# Antibody Fv variants against proteasome subunit beta 1

The target is proteasome subunit beta 1 from the TACK group: MTTTVGIAVKDGVVLATDKRVTAGYYIAHKRGEKIWKIDDHVAATMSGGVADLQSVLSFLTLRAHEYKIEYKRPIPISALVNYMSLILFYSRPYIYIVHSIIGGVDEEEGAVLYMVDWLGTVTKEKYIATGSGSPYAKGALEVGYREDMTLEDAVDLAIKAVKAAIRNDPGSGEGIDVVVITRKEGFKRVFTTQQKLVLPSL

The starting Fv, VH and VL: VH: QITLKESGPTLVKPTQTLTLTCTFSGFSLSESIMTASWIRQPPGKALEWLALIRSDDKESNNPSLKSRLTVTKDTSKNQVVLTMTNMDPVDTATYYCARLEPPHYKYYWGQGTLVTVSS VL: DIQMTQSPSSLSTSVGDRVTITCRASQGIYDDLAWYQQKPGKAPKLLIYEASKLQSGVASRFSGSGSGTDFTFTISSLQPEDVATYFCQQIGSRPITFGQGTKLEIK

A model of the two together, with the target as the first chain:
């Protein structure tokens, strides 16, 4: 149970999540980290089965690293998203229980967000909410989103959307993580509640 | 460890312009999303929010004082500067700088500096 | 502007007593309310944020409750070092506004 949010603006993307980890998921991950750094220009939110998400996202991280070594440039985000879609589609009969926001900045598309679901369906949007709290978060995003928002406006809206979900969804809570990704500075964690900032190792 | 320190004159004559500087240590204004605020407290009275400046350089000023206030940011010096024109004895107060950062938007305060306005 | 009405304006009580201070917002602010302690000549110290969350390093005798417009700050057992002025603050809307303060004294 989870709330994850993404907002794309001209200067970058914002990813924000709650931190509640429920029984039946990866309980040993007590920090409740739901944003995975894939590379300096792209990250993913985690909604669904933690083990499934970790498995898929570690493959994507490896592919992004291999691409950068081979082609001497960061992987295009659309290519990364298509790779994830193929993994999910061709893993049948095994079904990964995943809903991810893939967000970042690249030279071809600028600031972009994609949603990838358990069927491998890909959609591209300016703002996205996933998880059990998504109805509440999406309501806040719909009301607050403007095309001319600055990155800092988007941070404030993303936090508002996650808070709306925490107030109303019993599956969401325990704090808020916020990440921004910009062309100039790349991936930055703005805040992570009450825990040291630890990225999953490759 | 992050600290904020206010600096500037402690005595100002009526009609003069007050300039106060807030210097941040252990924290980079250019690399962080946060809001710097100025807040004052007249002796024995309530706190009054004056103005803020965001990481994206957007300002917001207290409407009751808006024509007198300017807030600027110098990221190379890690400083935020308050300018307040046409000072009056009623503006005598302790002036605080504070930072406000997501997601919980808690204020973290400097120690404050007393500014006395008298002739 | 959101007006913060704080009550009482002063309070004199004994060590060990339970202390209750209230704030009322003129408009709903969800849980975007903080409580501060201020001693003479010192900057405000954050005690409670988001209406009910205890700031790190703050004694557990301090607590807050409420949402929307009505908020309560409580000291469960007053200690001598708790002599101070206490303020509420809203951050839900600009301009940011403060309660007028409650001066707490030991009798």
């Amino acid at each position: 149970m989870t709330t994850t949010v993404g907002i794309a603006v001209k200067d970058g993307v914002v990813l924000a999540t709650d931190k509640r980890v429920t029984a039946g998921y990866y309980i040993a991950h007590k920090r409740g980290e739901k944003i995975w750094k894939i590379d300096d220009h792209v990250a993913a939110t985690m909604s669904g089965g933690v083990a499934d998400l970790q498995s898929v996202l570690s493959f994507l991280t490896l592919r992004a690293h291999e691409y950068k070594i081979e082609y001497k440039r960061p992987i295009p985000i659309s290519a990364l998203v298509n790779y994830m879609s193929l993994i999910l589609f061709y893993s049948r009969p095994y079904i990964y229980i995943v809903h991810s926001i893939i967000g970042g900045v690249d030279e071809e598309e600028g600031a972009v967000l994609y949603m990838v679901d358990w069927l491998g369906t890909v959609t591209k949007e300016k703002y996205i909410a996933t998880g059990s709290g998504s109805p509440y978060a999406k309501g806040a995003l719909e009301v607050g989103y403007r095309e001319d928002m600055t990155l800092e406006d988007a941070v404030d809206l993303a936090i508002k959307a996650v808070k709306a979900a925490i107030r109303n969804d019993p599956g969401s809570g325990e704090g808020i993580d916020v990440v921004v990704i910009t062309r100039k500075e790349g991936f930055k964690r703005v805040f992570t509640t009450q825990q040291k900032l630890v990225l999953p190792s490759l | 460890q992050i600290t904020l320190k206010e600096s500037g004159p402690t005595l100002v004559k009526p009609t003069q312009t007050l300039t106060l500087t807030c210097t941040f240590s252990g924290f980079s204004l250019s690399e962080s999303i946060m809001t710097a605020s100025w807040i004052r407290q007249p002796p024995g009275k309530a706190l009054e929010w004056l103005a803020l400046i965001r990481s994206d350089d957007k300002e917001s000023n207290n409407p009751s004082l808006k024509s007198r206030l300017t807030v600027t940011k110098d990221t190379s010096k890690n400083q935020v500067v308050l300018t307040m024109t046409n000072m009056d004895p009623v503006d005598t107060a302790t002036y605080y700088c504070a930072r406000l950062e997501p997601p919980h938007y808690k204020y973290y305060w400097g120690q404050g500096t007393l500014v006395t306005v008298s002739s | 502007d959101i007006q913060m009405t704080q009550s009482p304006s002063s309070l004199s009580t004994s060590v060990g007593d339970r202390v209750t201070i209230t704030c009322r917002a003129s408009q709903g602010i969800y849980d975007d309310l903080a409580w501060y302690q201020q001693k003479p000549g010192k900057a405000p110290k954050l005690l409670i944020y988001e209406a009910s969350k205890l700031q790190s390093g703050v004694a557990s005798r301090f607590s807050g409750s409420g949402s929307g417009t009505d908020f309560t700050f409580t000291i469960s057992s007053l200690q001598p070092e708790d002599v101070a002025t206490y303020f509420c603050q809203q951050i839900g809307s600009r301009p940011i506004t403060f309660g007028q303060g409650t001066k707490l004294e030991i009798k």

Every structure and effect on binding described here is predicted by computation rather than measured.

## The heavy-chain loops and the light-chain framework

Round 1 combines H:D56H, H:P102L and H:Y105L (H: and L: mark the binder's chains, target residues have no prefix, and each chain is numbered sequentially). Carrying these edits, the Fv is predicted to bind far more weakly than the parent, meaning the best design so far. In the parent, H:D56 hydrogen-bonds to T150, H:P102 rests on V155 and I159, and H:Y105 hydrogen-bonds to D156. The variant cannot be placed reliably on the target, so no single edit can be blamed, and all are dropped.

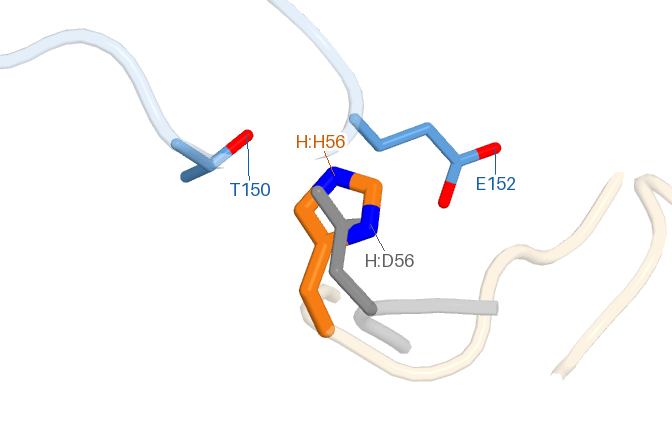
H:D56H is laid onto the parent's pose near T150 and E152, with the old side chain gray, the new one orange and target residues blue. Dashes in these pictures mark polar contacts in a single prediction; the description keeps to bonds found in a majority of the models.

Round 2 makes L:Y49T, and the predicted outcome for engagement of the target is a loss. This framework tyrosine has no persistent target contact, yet the variant finds no dependable pose. The contacts leave that unexplained, though the ring may support neighbouring loops. The tyrosine stays.

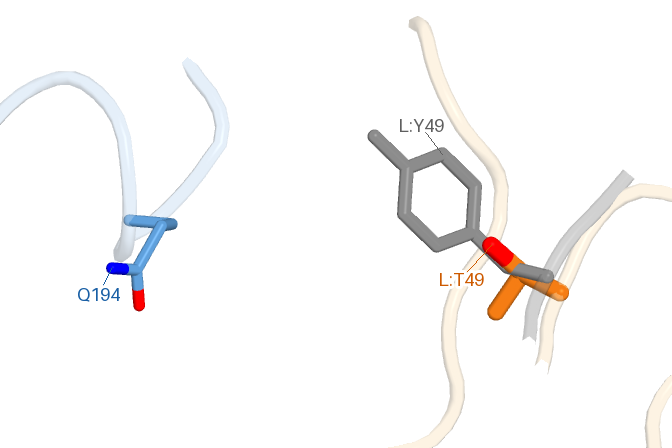
L:Y49T is shown with target residue Q194.

## CDR-H1 and CDR-H2 at the acidic helix

Round 3 tries H:S55R, and in silico its affinity is on par with the parent's. Serine bonds to E152 through a backbone hydrogen bond, while arginine forms salt bridges with E152 and E185. Meanwhile H:R54 loses its salt bridge to E152, and H:D56 its backbone bond there. The gains and losses seem to cancel, and the edit is not kept.

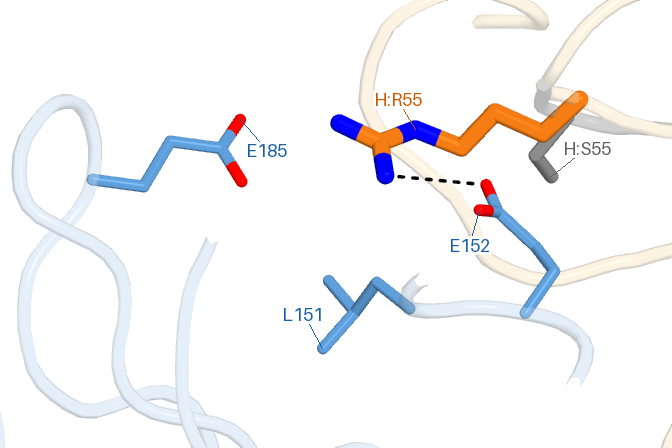
H:S55R is shown with target residues L151, E152 and E185.

Round 4 pairs H:T35R with L:K53F. With both, the binder is predicted to hold the target far more firmly, and it becomes the parent. The threonine only grazes E152, whereas arginine hydrogen-bonds to its backbone and forms salt bridges with E152 and D156. Nearby, H:S32 gains a hydrogen bond to E185 and H:I33 reaches L151, although H:R54 gives up its bridge to E152. L:53 makes no lasting contact before or after. A long cation suits this acidic helix and is the likelier cause, but the edits are not tested separately.

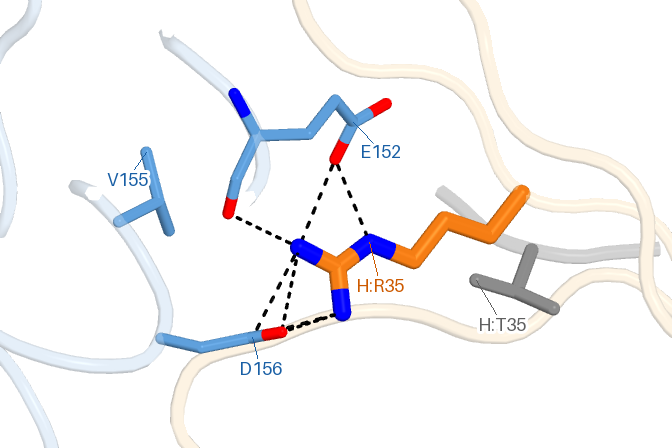
H:T35R is shown with target residues E152, V155 and D156.

## The CDR3 loops

Round 5 makes H:H104Y. Carrying it, the Fv is predicted to be a stronger binder, and the edit is kept. Histidine hydrogen-bonds to T193; tyrosine instead lies against G175 and bonds to the backbone of I176. Its longer reach, ending in a hydroxyl, plausibly offers better access to polar partners.

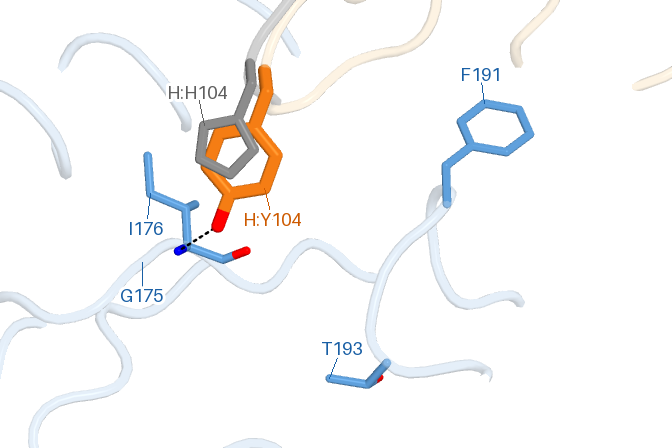
H:H104Y is shown with target residues G175, I176, F191 and T193.

Round 6 tries L:R94P, and the computed outcome for engagement is no change. Neither residue holds a contact with the target, which may be why such a different side chain is tolerated. The parent stands.

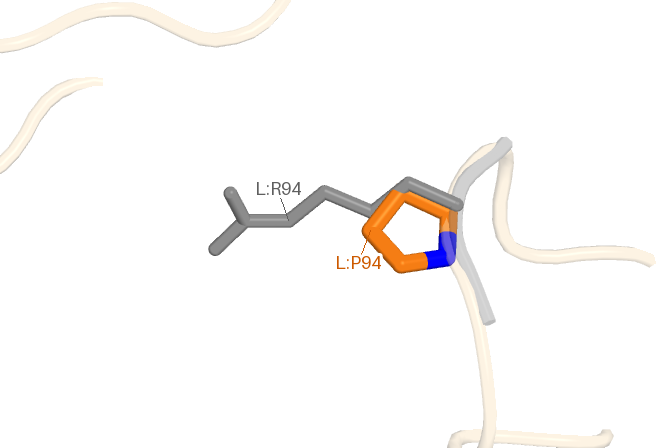
L:R94P is shown with no target residue close enough to draw.

## Contacts along the target helix

Round 7 combines H:M34T, H:R54L and L:E50D. In silico, affinity declines sharply, and the edits are dropped. Leucine still touches E152 but forfeits arginine's salt bridges to D153 and D156 and its hydrogen bond to T150. H:34 loses its backbone bond to E152, and the shorter acid at L:50 only brushes K163, its former salt-bridge partner. The pose also shifts. Lost charge pairing is a reasonable explanation, with each edit's share unknown.

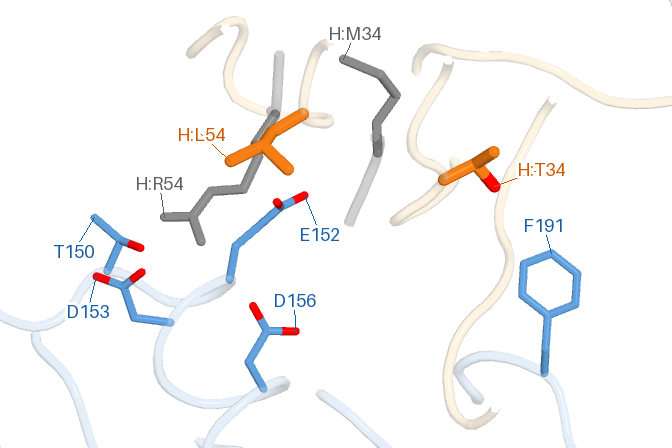
H:R54L and H:M34T are shown with target residues T150, E152, D153, D156 and F191.

Round 8 brings together H:I33G, H:D56H and H:Y105L. With these, the modelled binder holds the target far less firmly, so the parent remains. Glycine removes a side chain nestled among L151, V155, V180 and V190, while the other edits replace hydrogen-bond partners of T150 and D156. No trustworthy pose emerges from which to read new contacts.

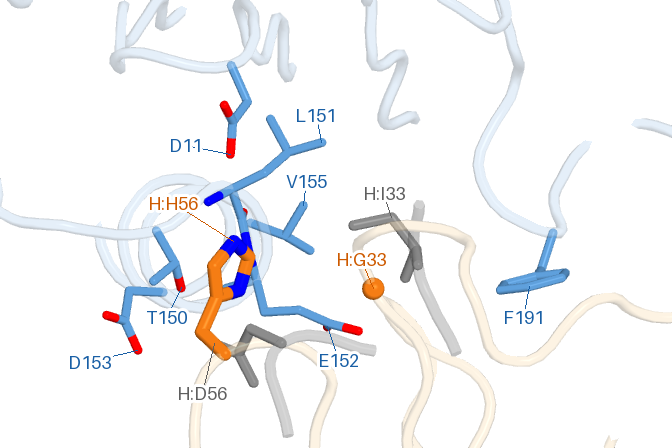
H:I33G and H:D56H are laid onto the parent's pose, with target residues including T150, L151, E152, D153 and V155.

## The light-chain loops and the base of CDR-H3

Round 9 combines H:K106I, L:D31I and L:I96T. Carrying them, the Fv is expected to bind more strongly, and it becomes the parent. L:D31 surrenders a salt bridge to R167, and none of the new side chains contacts the target consistently. The pose shifts, however: H:Y104 now hydrogen-bonds to D156, L:Y30 leans on K163, and H:P103 leaves I176 and V178. The benefit may come from this reseating, but the contacts do not reveal which edit drives it.

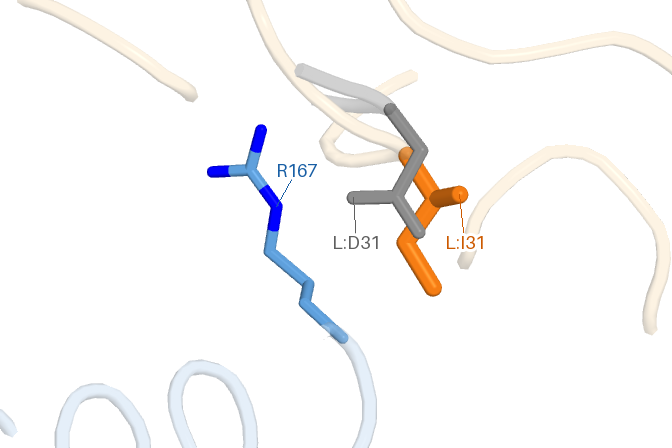
L:D31I is shown with target residue R167.

Round 10 makes H:Y107T, and predicted engagement is essentially unchanged. Tyrosine only skims F191 and threonine has no stable contact, so there seems little to lose. The edit is not carried forward.

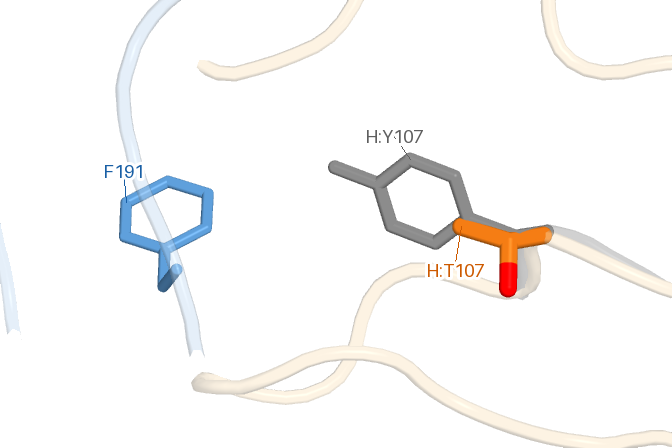
H:Y107T is shown with target residue F191.

Round 11 tries L:F53R, and computed affinity declines relative to the parent's. In the current pose, phenylalanine sits against E174 and T193. Arginine retains only T193 and forms no salt bridge with E174. In addition, L:Y49 leaves T193 and L:E50 loses its bridge to K163. A ring may organize this corner better than a flexible cation does, and phenylalanine stays.

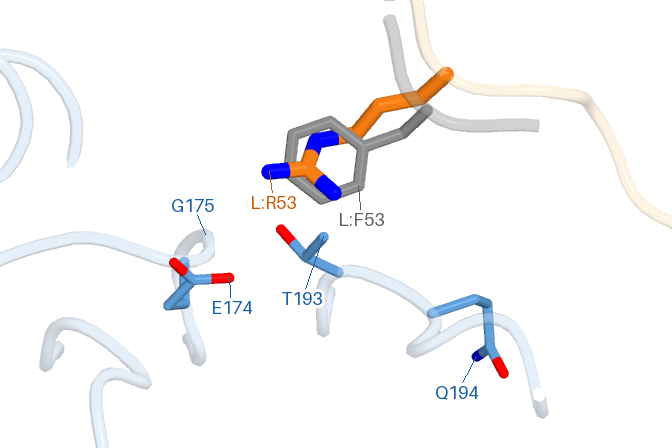
L:F53R is shown with target residues E174, G175, T193 and Q194.

## The heavy-chain loops across helix and strands

Round 12 combines H:S30T, H:I33F and L:F53Y. With these, the binder's predicted hold is far weaker, and none is kept. H:F33 touches the same residues as isoleucine, but the loop around it loses its backbone bonds to K184, E185 and E152, along with the salt bridge from H:E31 to K188. L:Y53 keeps T193 but not E174. The bulkier ring at H:33 may pry CDR-H1 away, although H:S30T could also contribute.

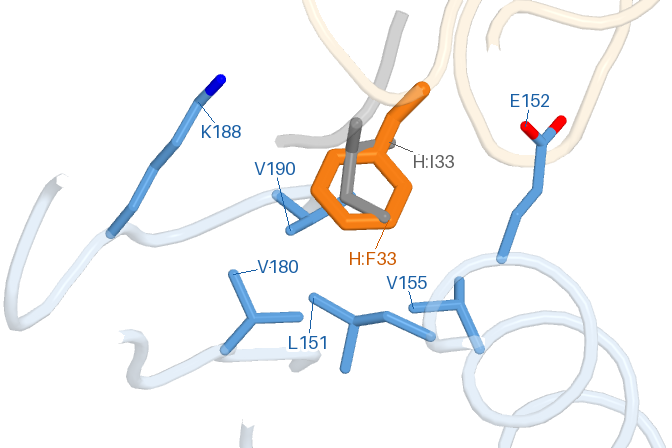
H:I33F is shown with target residues L151, E152, V155, V180, K188 and V190.

Round 13 makes H:R35G, H:R54I and H:S55I. Carrying these, the Fv is predicted to be a far weaker binder, and the parent stands. Between them, the parent's arginines pair with E152, D153 and D156, while H:S55 hydrogen-bonds to E152. The variant has no well-defined pose, plausibly because none of its new side chains can satisfy those carboxylates.

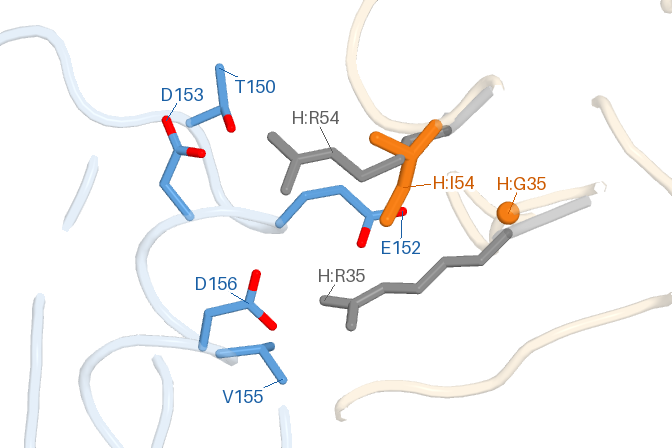
H:R54I and H:R35G are laid onto the parent's pose, with target residues T150, E152, D153, V155 and D156.

Round 14 pairs H:S32I with L:F53Y, and the modelled outcome for engagement is no change, so neither is kept. Isoleucine preserves the backbone bond to E185 and trades serine's side-chain hydrogen bond for packing against L151, T182 and E185. L:Y53 again touches only T193. Its tolerance here suggests that the heavy-chain edits account for the loss in round 12.

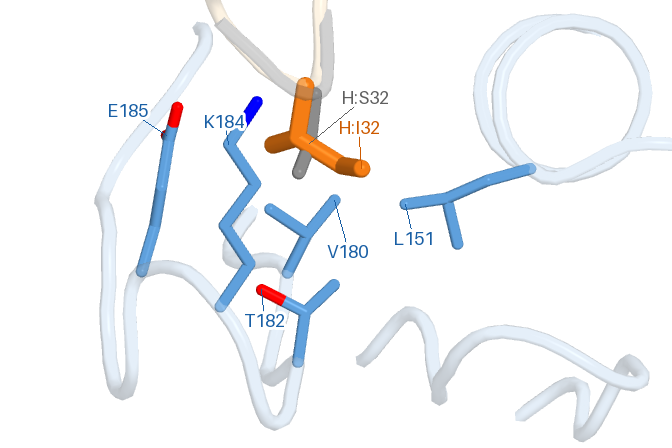
H:S32I is shown with target residues L151, V180, T182, K184 and E185.

Round 15 pairs H:R54N with H:Y104H. In silico, affinity falls below the parent's, and both are dropped. Asparagine stays against E152 but lacks the salt bridges to D153 and D156, and histidine scarcely reaches D156, to which tyrosine hydrogen-bonds. Either edit could be responsible, since both take partners from the acidic helix.

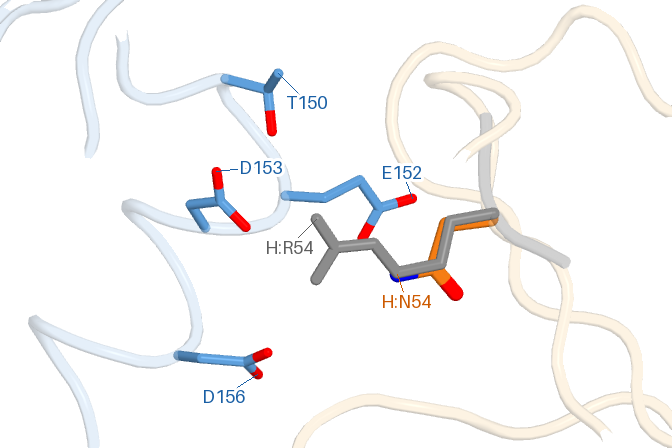
H:R54N is shown with target residues T150, E152, D153 and D156.

## The whole interface

The best design is the round 9 variant, which carries H:T35R, H:H104Y, H:K106I, L:D31I, L:K53F and L:I96T. It is predicted to bind far better than the start, with a confidently modelled interface.

Its sequence is: VH: QITLKESGPTLVKPTQTLTLTCTFSGFSLSESIMRASWIRQPPGKALEWLALIRSDDKESNNPSLKSRLTVTKDTSKNQVVLTMTNMDPVDTATYYCARLEPPYYIYYWGQGTLVTVSS VL: DIQMTQSPSSLSTSVGDRVTITCRASQGIYIDLAWYQQKPGKAPKLLIYEASFLQSGVASRFSGSGSGTDFTFTISSLQPEDVATYFCQQIGSRPTTFGQGTKLEIK

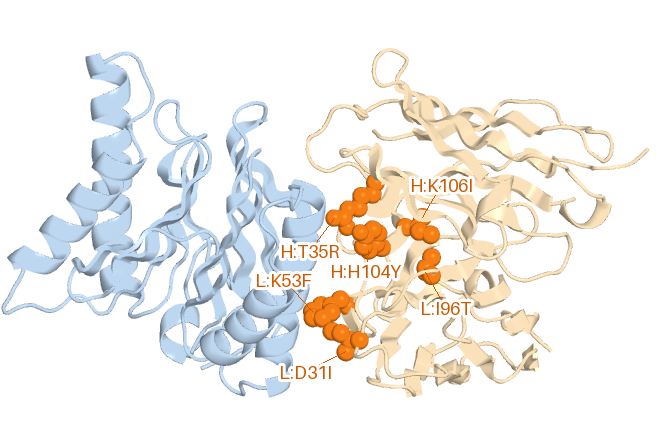
The final complex is shown with the target pale blue, the binder pale orange and side chains that differ from the start as orange spheres.

The predictions chiefly favor long, positive side chains facing E152, D153 and D156. Arginines at H:35 and H:54 supply these, supported by H:K58 and by hydrogen bonds from H:S55 and H:Y104. Neither arginine is edited alone, whereas tyrosine's advantage over histidine at H:104 is seen in isolation.

The adjoining hydrophobic surface appears to suit compact, nonpolar residues: isoleucine at H:33 against L151, V155, V180 and V190, and prolines at H:102 and H:103, which extend the cover to I159 and F191. On the light chain, the favored design offers acids at L:32 and L:50 to K163, and aromatic rings at L:49 and L:53 to the region around T193.

The predictions argue against removing the arginines' charge, putting threonine at L:49 or placing arginine at L:53. Glycine and phenylalanine at H:33 are also suspect, though each appears only alongside other edits. The substitutions tried at H:32, H:55, H:107 and L:94 are tolerated but bring no predicted gain.